The binder, a nanobody, covers a mostly helical surface of a Sel1 repeat family protein from Gammaproteobacteria, where tyrosines and aliphatic side chains lie among charged residues. All structures and outcomes here are computed, so real binding may differ.

Target sequence: MNQLNNTFSTWLHIAMLVTVSLSFTACVTTSPKMAEELQLGKRNFEAGYYKRAFQTLLPLAAAGKAEAEYAVGYMYYYGYGVAQDTDTGRFWINKAAEQKYPPAIKALQLMDQQANPAYRAKQQMELITPGVT

Starting binder: QVQLQESGGGLVQAGGSLRLSCAASGSISRAIRLGWYRQAPGKQRELVAAISSNGSTNYANSVKGRFTISRDNAANTVYLQMNSLKPEDTAVYYCNVDILPAFGEPEDYWGQGTQVTVSS

Predicted structure:
């Protein structure tokens, strides 16, 4: 038992190290349970059960799940399921943006540009295509 | 998905007034930013006026004191009141709505535009 943990050969020990690594990296990957809770929070939000959605999403945000960090930040910023607090909202959205979550990056850009709409017009020139869709 | 339809454009003499409306097919109450832009022939599209979710407004220098942006969330409509119109205000005017959802990708919507022509 104890000797098996110290000395291993080739590919069978690689499988064991991968198993241990998966245990240590469980904090990096979303567990099936975390994925279920994220979907529950999302479904409750979309159905208008904002307080329930917030209660489900906040622990996921605290665990560093970027989508939950962004959603909780959004809920604070607009006052969905929690009293509105735009500073707390920006805090959570910043955490998601630090993880390169694209909706959070875009949200910060739009929020920062409220006092400078000319920057927005310049960006839209580069994105606008003629006509359809 | 939100569709935007501008109305209220037309031909007006210099010094006149027009009120543009932008009707949205969906709720704009969660829009982070609403704006009016214009494009004259051969020129780039430019900002005219914007109103943010907190009620703050911003105007191009060329229209300050003459134009007023407003919103009616219950009617899903954005307005641009244009007073003291000048020939250089002649352009196609576009409505823009930025929607930032709690889940999914941010989206921006544009109307097809309404022509404003100011004769001297």
């Amino acid at each position: 038992m104890n000797q098996l943990n110290n000395t291993f050969s080739t590919w069978l020990h690689i499988a064991m190290l991968v198993t241990v690594s998966l245990s240590f990296t469980a904090c990096v990957t979303t567990s099936p349970k975390m994925a279920e809770e994220l979907q529950l929070g999302k479904r409750n939000f979309e159905a208008g059960y904002y307080k329930r959605a917030f209660q489900t999403l906040l622990p996921l945000a605290a665990a560093g799940k970027a989508e939950a960090e962004y959603a909780v930040g959004y809920m604070y910023y607009y006052g969905y399921g929690v009293a509105q607090d735009t500073d707390t909202g920006r805090f959570w959205i910043n955490k998601a943006a630090e993880q390169k979550y694209p909706p959070a990056i875009k949200a910060l850009q739009l929020m920062d540009q409220q006092a400078n709409p000319a920057y927005r017009a310049k960006q839209q020139m580069e994105l606008i295509t003629p006509g359809v869709t | 998905q939100v569709q935007l339809q501008e109305s209220g454009g037309g031909l007006v003499q210099a010094g006149g007034s027009l009120r543009l409306s932008c009707a949205a097919s969906g709720s704009i109450s969660r829009a982070i930013r609403l704006g009016w832009y214009r494009q004259a022939p051969g020129k780039q599209r430019e900002l005219v006026a914007a109103i943010s979710s907190n009620g703050s407004t911003n105007y191009a220098n060329s229209v300050k004191g003459r134009f007023t942006i407003s919103r009616d969330n219950a009617a899903n409509t954005v307005y641009l009141q244009m007073n003291s119109l000048k020939p250089e205000d002649t352009a196609v005017y576009y409505c823009n709505v930025d929607i930032l959802p709690a889940f999914g990708e941010p989206e921006d919507y544009w109307g097809q535009g309404t022509q404003v022509t100011v004769s001297s």

Numbering runs sequentially along each chain, not by an antibody scheme. Changed residues belong to the binder, and the residues they touch belong to the target. Each variant is built on and compared with the incumbent, the best design so far.

## Positions 33 and 100

Problem: Arg33 in CDR1 lies against the like-charged Arg120, while Leu100 in CDR3 touches Ala107 and hydrogen-bonds to Tyr74 through its backbone. For predicted binding, would Arg33→Phe + Leu100→Tyr be worth keeping?

Solution: No, modelled binding declines. The variant cannot be placed reliably on the target, so contacts offer no explanation.

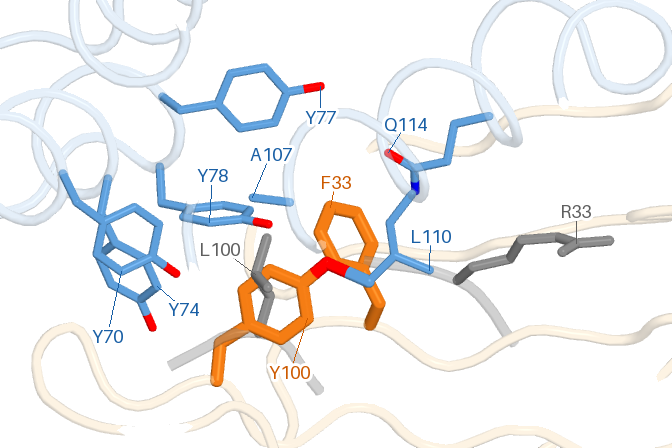
Leu100→Tyr + Arg33→Phe near Tyr74, Ala107 and Leu110, with old side chains gray, new ones orange and target residues blue. In every panel, a dashed line is a polar contact in that particular model; the discussion ignores those that don't recur across predictions.

## Positions 33 and 50

Problem: Arg33 sits beside Arg120, and Ala50 in CDR2 rests on Pro117. True or false: Arg33→Thr + Ala50→Ser strengthens predicted binding.

Solution: False; it is essentially unchanged, and the incumbent stays. Thr33 only grazes the target, and Ser50 loses Pro117. Relief of repulsion may be offset by lost packing.

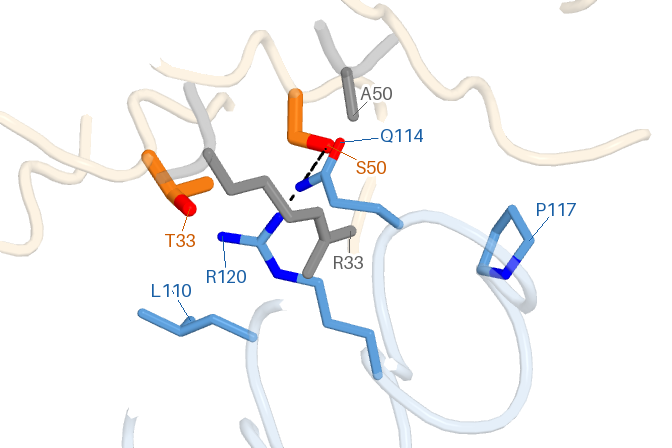
Arg33→Thr + Ala50→Ser near Pro117 and Arg120.

## Positions 33 and 53

Problem: Arg33 still neighbours Arg120, and Ser53 in CDR2 skims Tyr78 and Gln114. Is Arg33→Ser + Ser53→Asp a predicted downgrade?

Solution: No, an upgrade, and it becomes the incumbent. Ser33 makes no lasting contact, while Asp53 hydrogen-bonds to Tyr78. A carboxylate suits a tyrosine hydroxyl, and removing the repulsion may also help.

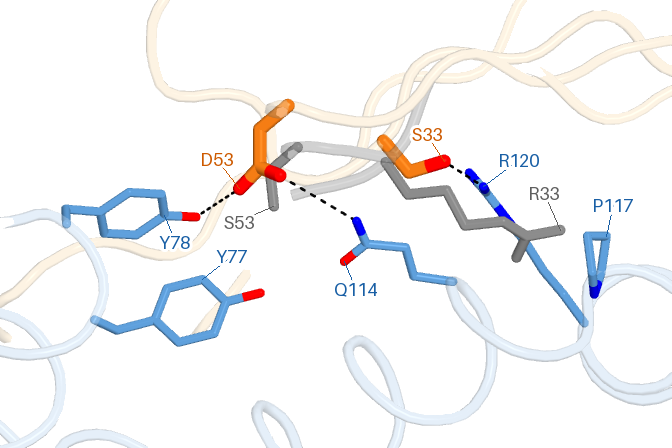
Arg33→Ser + Ser53→Asp near Tyr78, Gln114 and Arg120.

## Positions 100 and 101

Problem: Leu100 touches Tyr74 and Ala107, and the backbones of Leu100 and Pro101 hydrogen-bond to Tyr74 and Tyr70 respectively. Suppose Leu100→Glu + Pro101→Asp were introduced. What would happen to binding?

Solution: It would probably weaken greatly. The binder docks differently, with Glu100 keeping the Tyr74 bond and pairing with Lys106, but Asp101 nearing the like-charged Glu46. Repulsion, lost packing and the lost Tyr70 bond likely outweigh the salt bridge.

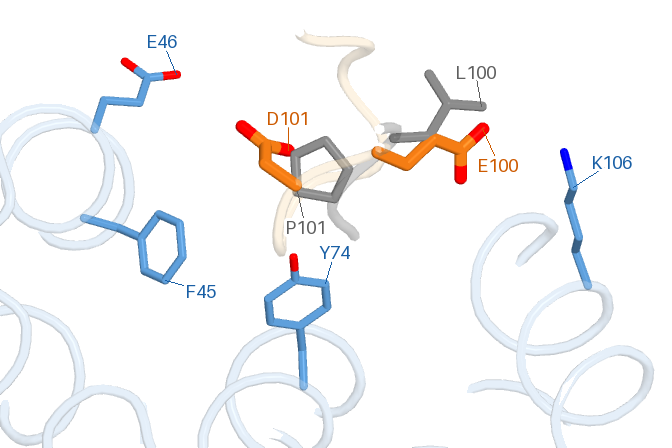
Leu100→Glu + Pro101→Asp near Glu46, Tyr74 and Lys106, with the old binder laid onto the new pose.

## Positions 96 and 104

Problem: In CDR3, Asn96 hydrogen-bonds to Arg120, and Gly104 brushes Tyr70 and Pro103. If Asn96→Ser + Gly104→Leu were adopted, would the predictions justify keeping it?

Solution: No, modelled binding declines sharply. Ser96 loses the bond, and Leu104 finds no stable partner. The loop may also need a backbone shape that glycine adopts more easily.

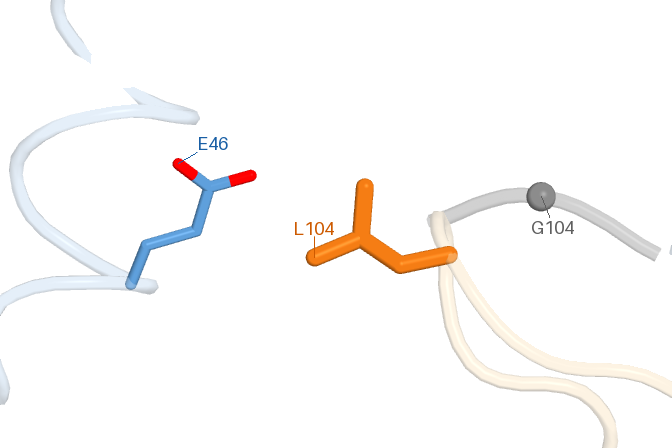
Gly104→Leu with the target's Glu46.

## Positions 32 and 33

Problem: In CDR1, Ile32 rests against Met111, and Ser33 has no regular partner. True or false: Ile32→Glu + Ser33→Val strengthens predicted binding.

Solution: False; it gets weaker. Glu32 bonds to Tyr78 and touches Leu110 but leaves Met111, while Val33 adds only glancing contact. A charge may be costly on this greasy patch.

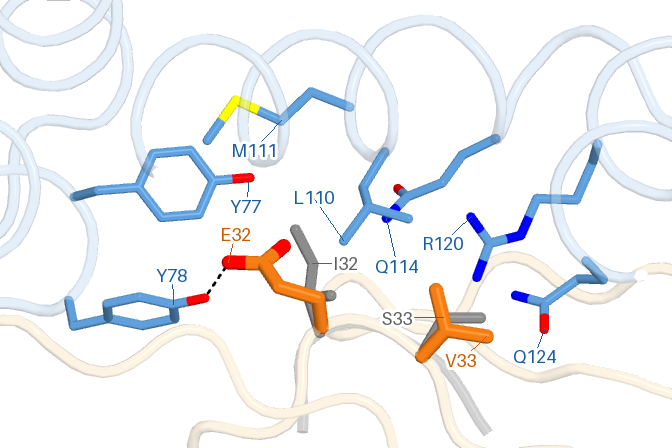
Ile32→Glu + Ser33→Val near Tyr78, Leu110 and Met111.

## Positions 102 and 105

Problem: In CDR3, Ala102 nestles against Phe45 and Tyr74, and Glu105 against Pro103. Should Ala102→Pro + Glu105→Asp be considered a predicted downgrade?

Solution: No, a large upgrade, and the new incumbent. The binder's Pro102 keeps the same aromatic partners, while Asp105 hardly reaches Pro103. The contacts explain little; proline may stiffen the loop in its bound shape, though neither change is tested alone.

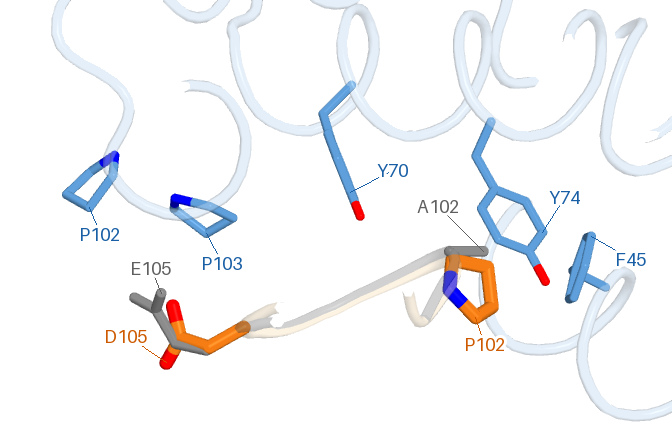
Ala102→Pro + Glu105→Asp near Phe45, Tyr74 and Pro103.

## Positions 50 and 103

Problem: Ala50 touches Pro117, and Phe103 in CDR3 sits among Lys42, Phe45, Leu57 and Ala71. Suppose Ala50→Leu + Phe103→Met were introduced. How would binding respond?

Solution: It would probably weaken. Leu50 only skims Pro117, and Met103 loses Phe45. A flexible chain may fill this hydrophobic pocket less well than a ring.

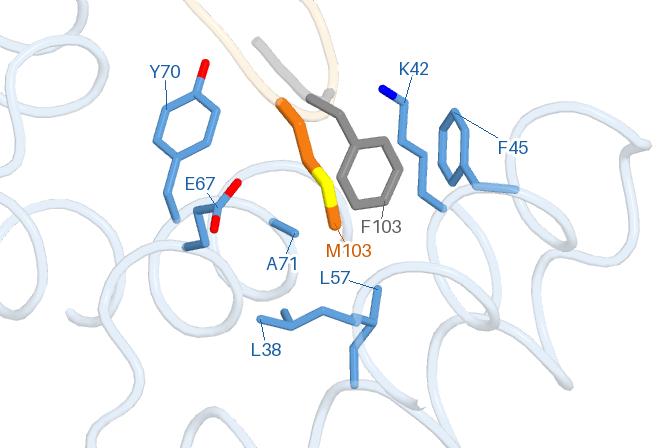
Phe103→Met among Lys42, Phe45, Leu57 and Ala71.

## Positions 98 and 108

Problem: In CDR3, Asp98 touches Leu110 and forms a salt bridge with Arg120, while Asp108 pairs with Lys106 and Arg120. Would Asp98→Asn + Asp108→Asn be worth keeping for predicted binding?

Solution: Not especially; it barely changes, and the incumbent stays. The pose shifts and the salt bridges vanish, though Asn98 keeps Leu110. Such ion pairs may barely repay the cost of shedding water, or new packing elsewhere may compensate.

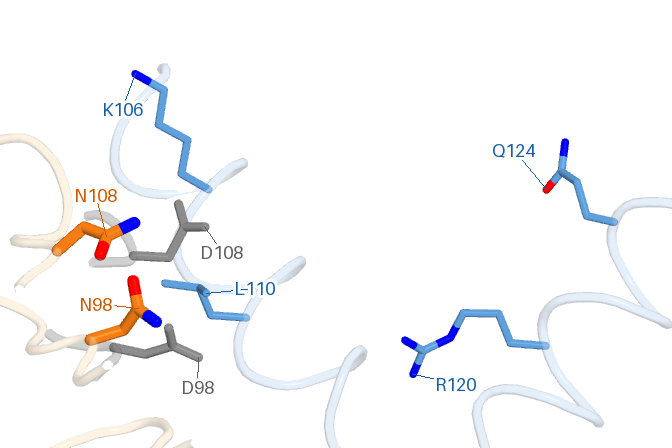
Asp98→Asn + Asp108→Asn near Lys106, Leu110 and Arg120.

## Positions 53 and 106

Problem: Asp53 touches Tyr77 and hydrogen-bonds to Tyr78 and Gln114, while Pro106 in CDR3 lies against Pro103, Lys106 and Ala107. True or false: Asp53→Glu + Pro106→Asp strengthens predicted binding.

Solution: False; it gets much weaker. The longer Glu53 bonds to Tyr77 instead, and Asp106 pairs with Lys106 but leaves Pro103 and Ala107. The new polar links apparently cannot replace the close fit.

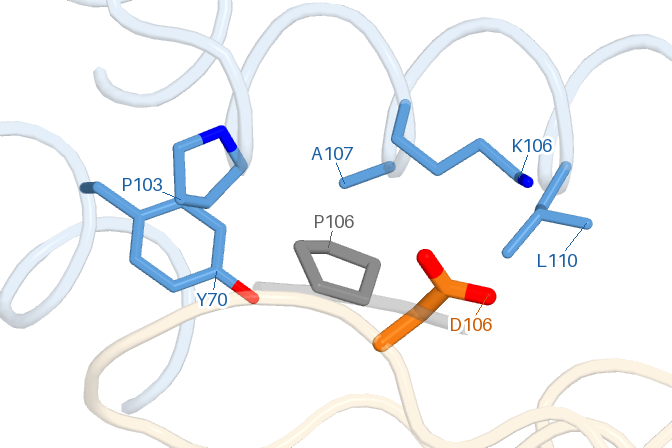
Pro106→Asp near Pro103, Lys106 and Ala107.

## Positions 32 and 105

Problem: Ile32 touches Met111 and Gln114, with a backbone hydrogen bond to the latter, and Asp105 grazes Pro103. Is Ile32→Phe + Asp105→Phe a predicted downgrade?

Solution: No, an upgrade, which takes over as incumbent. Phe32 keeps those contacts and adds Tyr77 and Leu110, while Phe105 covers the target's Pro102, Pro103 and Lys106. Both rings plausibly help by burying nonpolar surface.

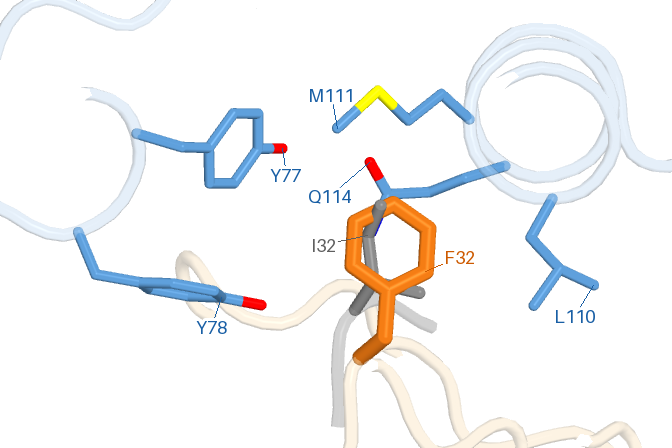
Ile32→Phe among Tyr77, Leu110, Met111 and Gln114.

## Positions 98 and 106

Problem: Asp98 contacts Leu110 and Arg120, and Pro106 rests on Pro103, Lys106 and Ala107. Suppose Asp98→Glu + Pro106→Ala were introduced. What would binding do?

Solution: It would probably weaken greatly. The pose shifts, Glu98 bonds to Gln124 instead, and Ala106 barely reaches the target. Since losing the Asp98 salt bridge was tolerated earlier, the missing proline is the likelier cause, though unproven.

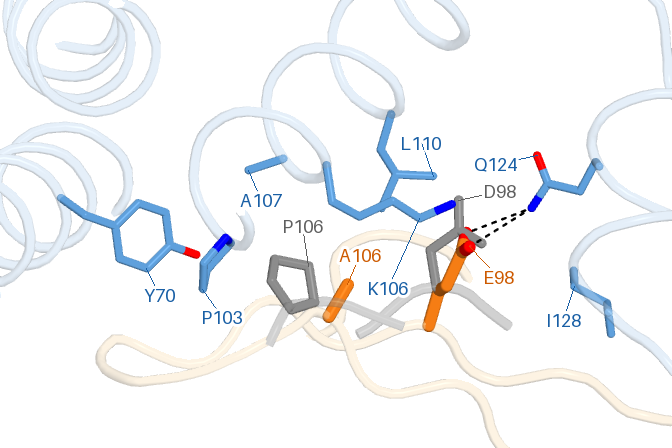
Pro106→Ala + Asp98→Glu near Lys106, Leu110 and Gln124.

## Positions 32 and 52

Problem: Phe32 spans Tyr77, Leu110, Met111 and Gln114, and Ser52 in CDR2 touches Gln114. If Phe32→Trp + Ser52→Asn were adopted, would the predictions favor keeping it?

Solution: No, modelled binding falls steeply. Trp32 trades Tyr77 for Tyr78 and loses the backbone bond to Gln114, Asn52 disengages, and the binder's Asp53 loses its hydrogen bonds. The larger side chains may crowd this corner.

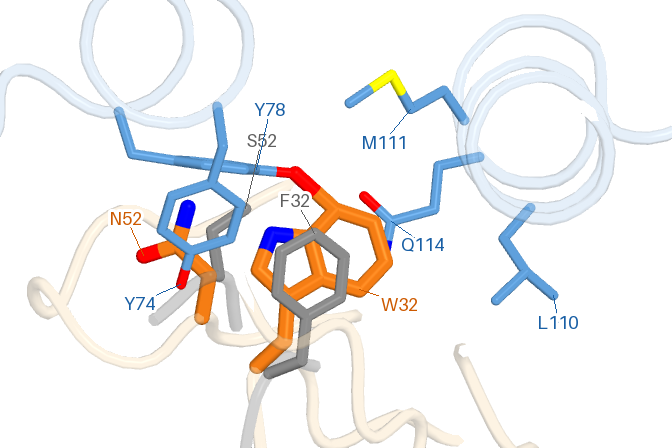
Phe32→Trp + Ser52→Asn near Tyr78, Met111 and Gln114, with the old binder laid onto the new pose.

## Positions 32 and 99

Problem: Phe32 covers the patch around Met111, and Ile99 in CDR3 brushes Leu110. True or false: Phe32→Gly + Ile99→Thr strengthens predicted binding.

Solution: False; it gets far weaker. The pose shifts, Gly32 only skims Tyr78, and Thr99 makes no lasting contact. Removing the ring probably leaves a gap in the packing.

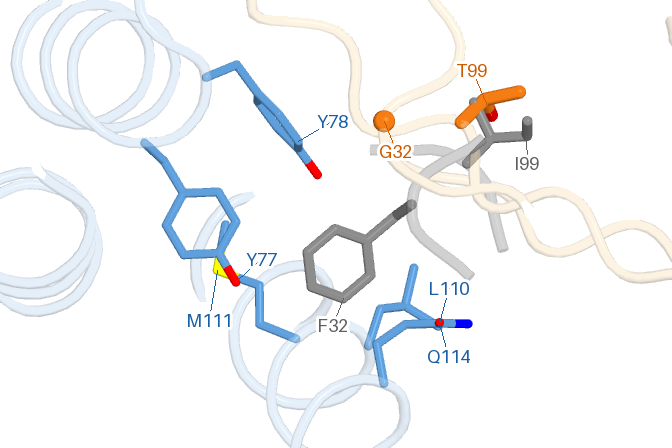
Phe32→Gly + Ile99→Thr near Tyr78, Leu110 and Met111.

## Positions 102 and 108

Problem: The binder's Pro102 lies against Phe45 and Tyr74, and Asp108 pairs with Lys106. Should Pro102→Phe + Asp108→Ile count as a predicted downgrade?

Solution: Yes, a downgrade. Ile108 swaps the salt bridge for packing against Lys106 and Leu110. Phe102 reaches into the pocket held by the binder's Phe103, which loses Phe45 and Leu57. The rings seem to compete for the same space.

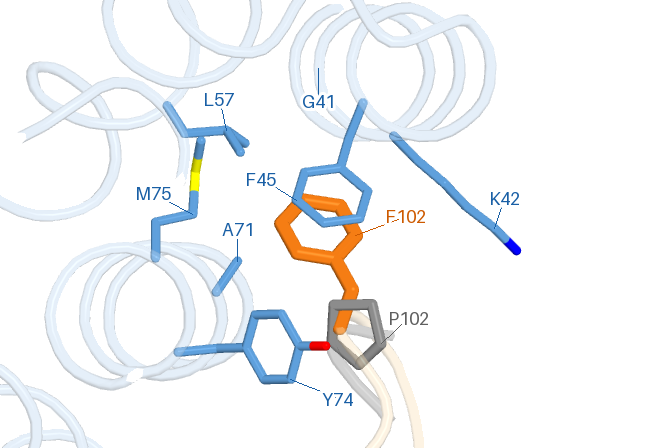
Pro102→Phe among Phe45, Leu57, Ala71 and Tyr74.

## Positions 32 and 105 revisited

Problem: Phe32 touches Tyr77, Leu110, Met111 and Gln114, and Phe105 covers the target's Pro102, Pro103 and Lys106. Suppose Phe32→Met + Phe105→Trp were introduced. What would happen to binding?

Solution: It would probably weaken greatly. Met32 keeps only Leu110, Trp105 loses Lys106, and the binder's Ser52 and Asp53 lose their hold on Gln114. Shape likely matters here as well as hydrophobicity.

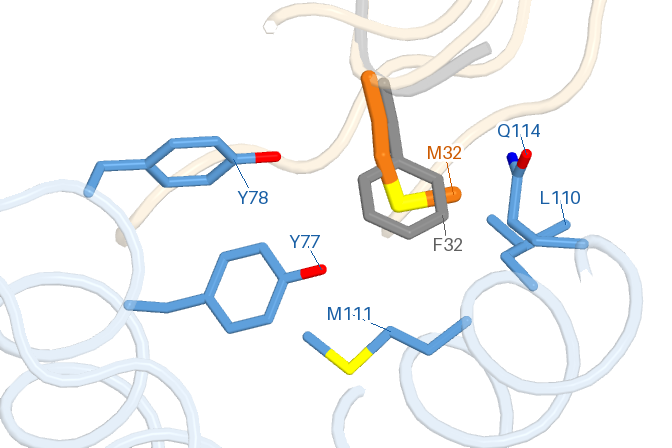
Phe32→Met near Tyr77, Leu110, Met111 and Gln114.

## What the predictions favor

The best design carries Ile32→Phe + Arg33→Ser + Ser53→Asp + Ala102→Pro + Glu105→Phe and is predicted to bind far better than the starting binder.

Final binder: QVQLQESGGGLVQAGGSLRLSCAASGSISRAFSLGWYRQAPGKQRELVAAISDNGSTNYANSVKGRFTISRDNAANTVYLQMNSLKPEDTAVYYCNVDILPPFGFPEDYWGQGTQVTVSS

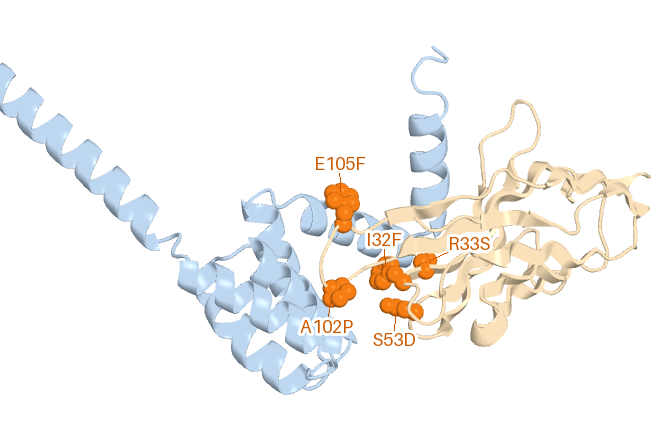
The final complex, with the target pale blue, the binder pale orange and side chains that differ from the start as orange spheres.

Because changes came in pairs, individual preferences are inferences. The predictions favor a CDR3 with compact prolines at 102, against the target's Phe45 and Tyr74, and at 106, against its Pro103 and Ala107. They favor phenylalanine at 103, in the pocket lined by Phe45, Leu57 and Ala71, and at 105, over the target's Pro102 and Pro103. Leu100, Pro101 and Gly104 are best retained, as is Asn96 for its bond to the target's Arg120.

In the other loops, the models prefer phenylalanine at 32 for the target's Tyr77, Leu110 and Met111, small serines at 33 and 52, and aspartate at 53 for hydrogen bonds to Tyr78 and Gln114. The salt bridges from binder positions 98 and 108 appear dispensable. The predictions argue against trading nonpolar packing for charge, emptying a filled patch, or adding bulk that displaces a well-placed neighbour.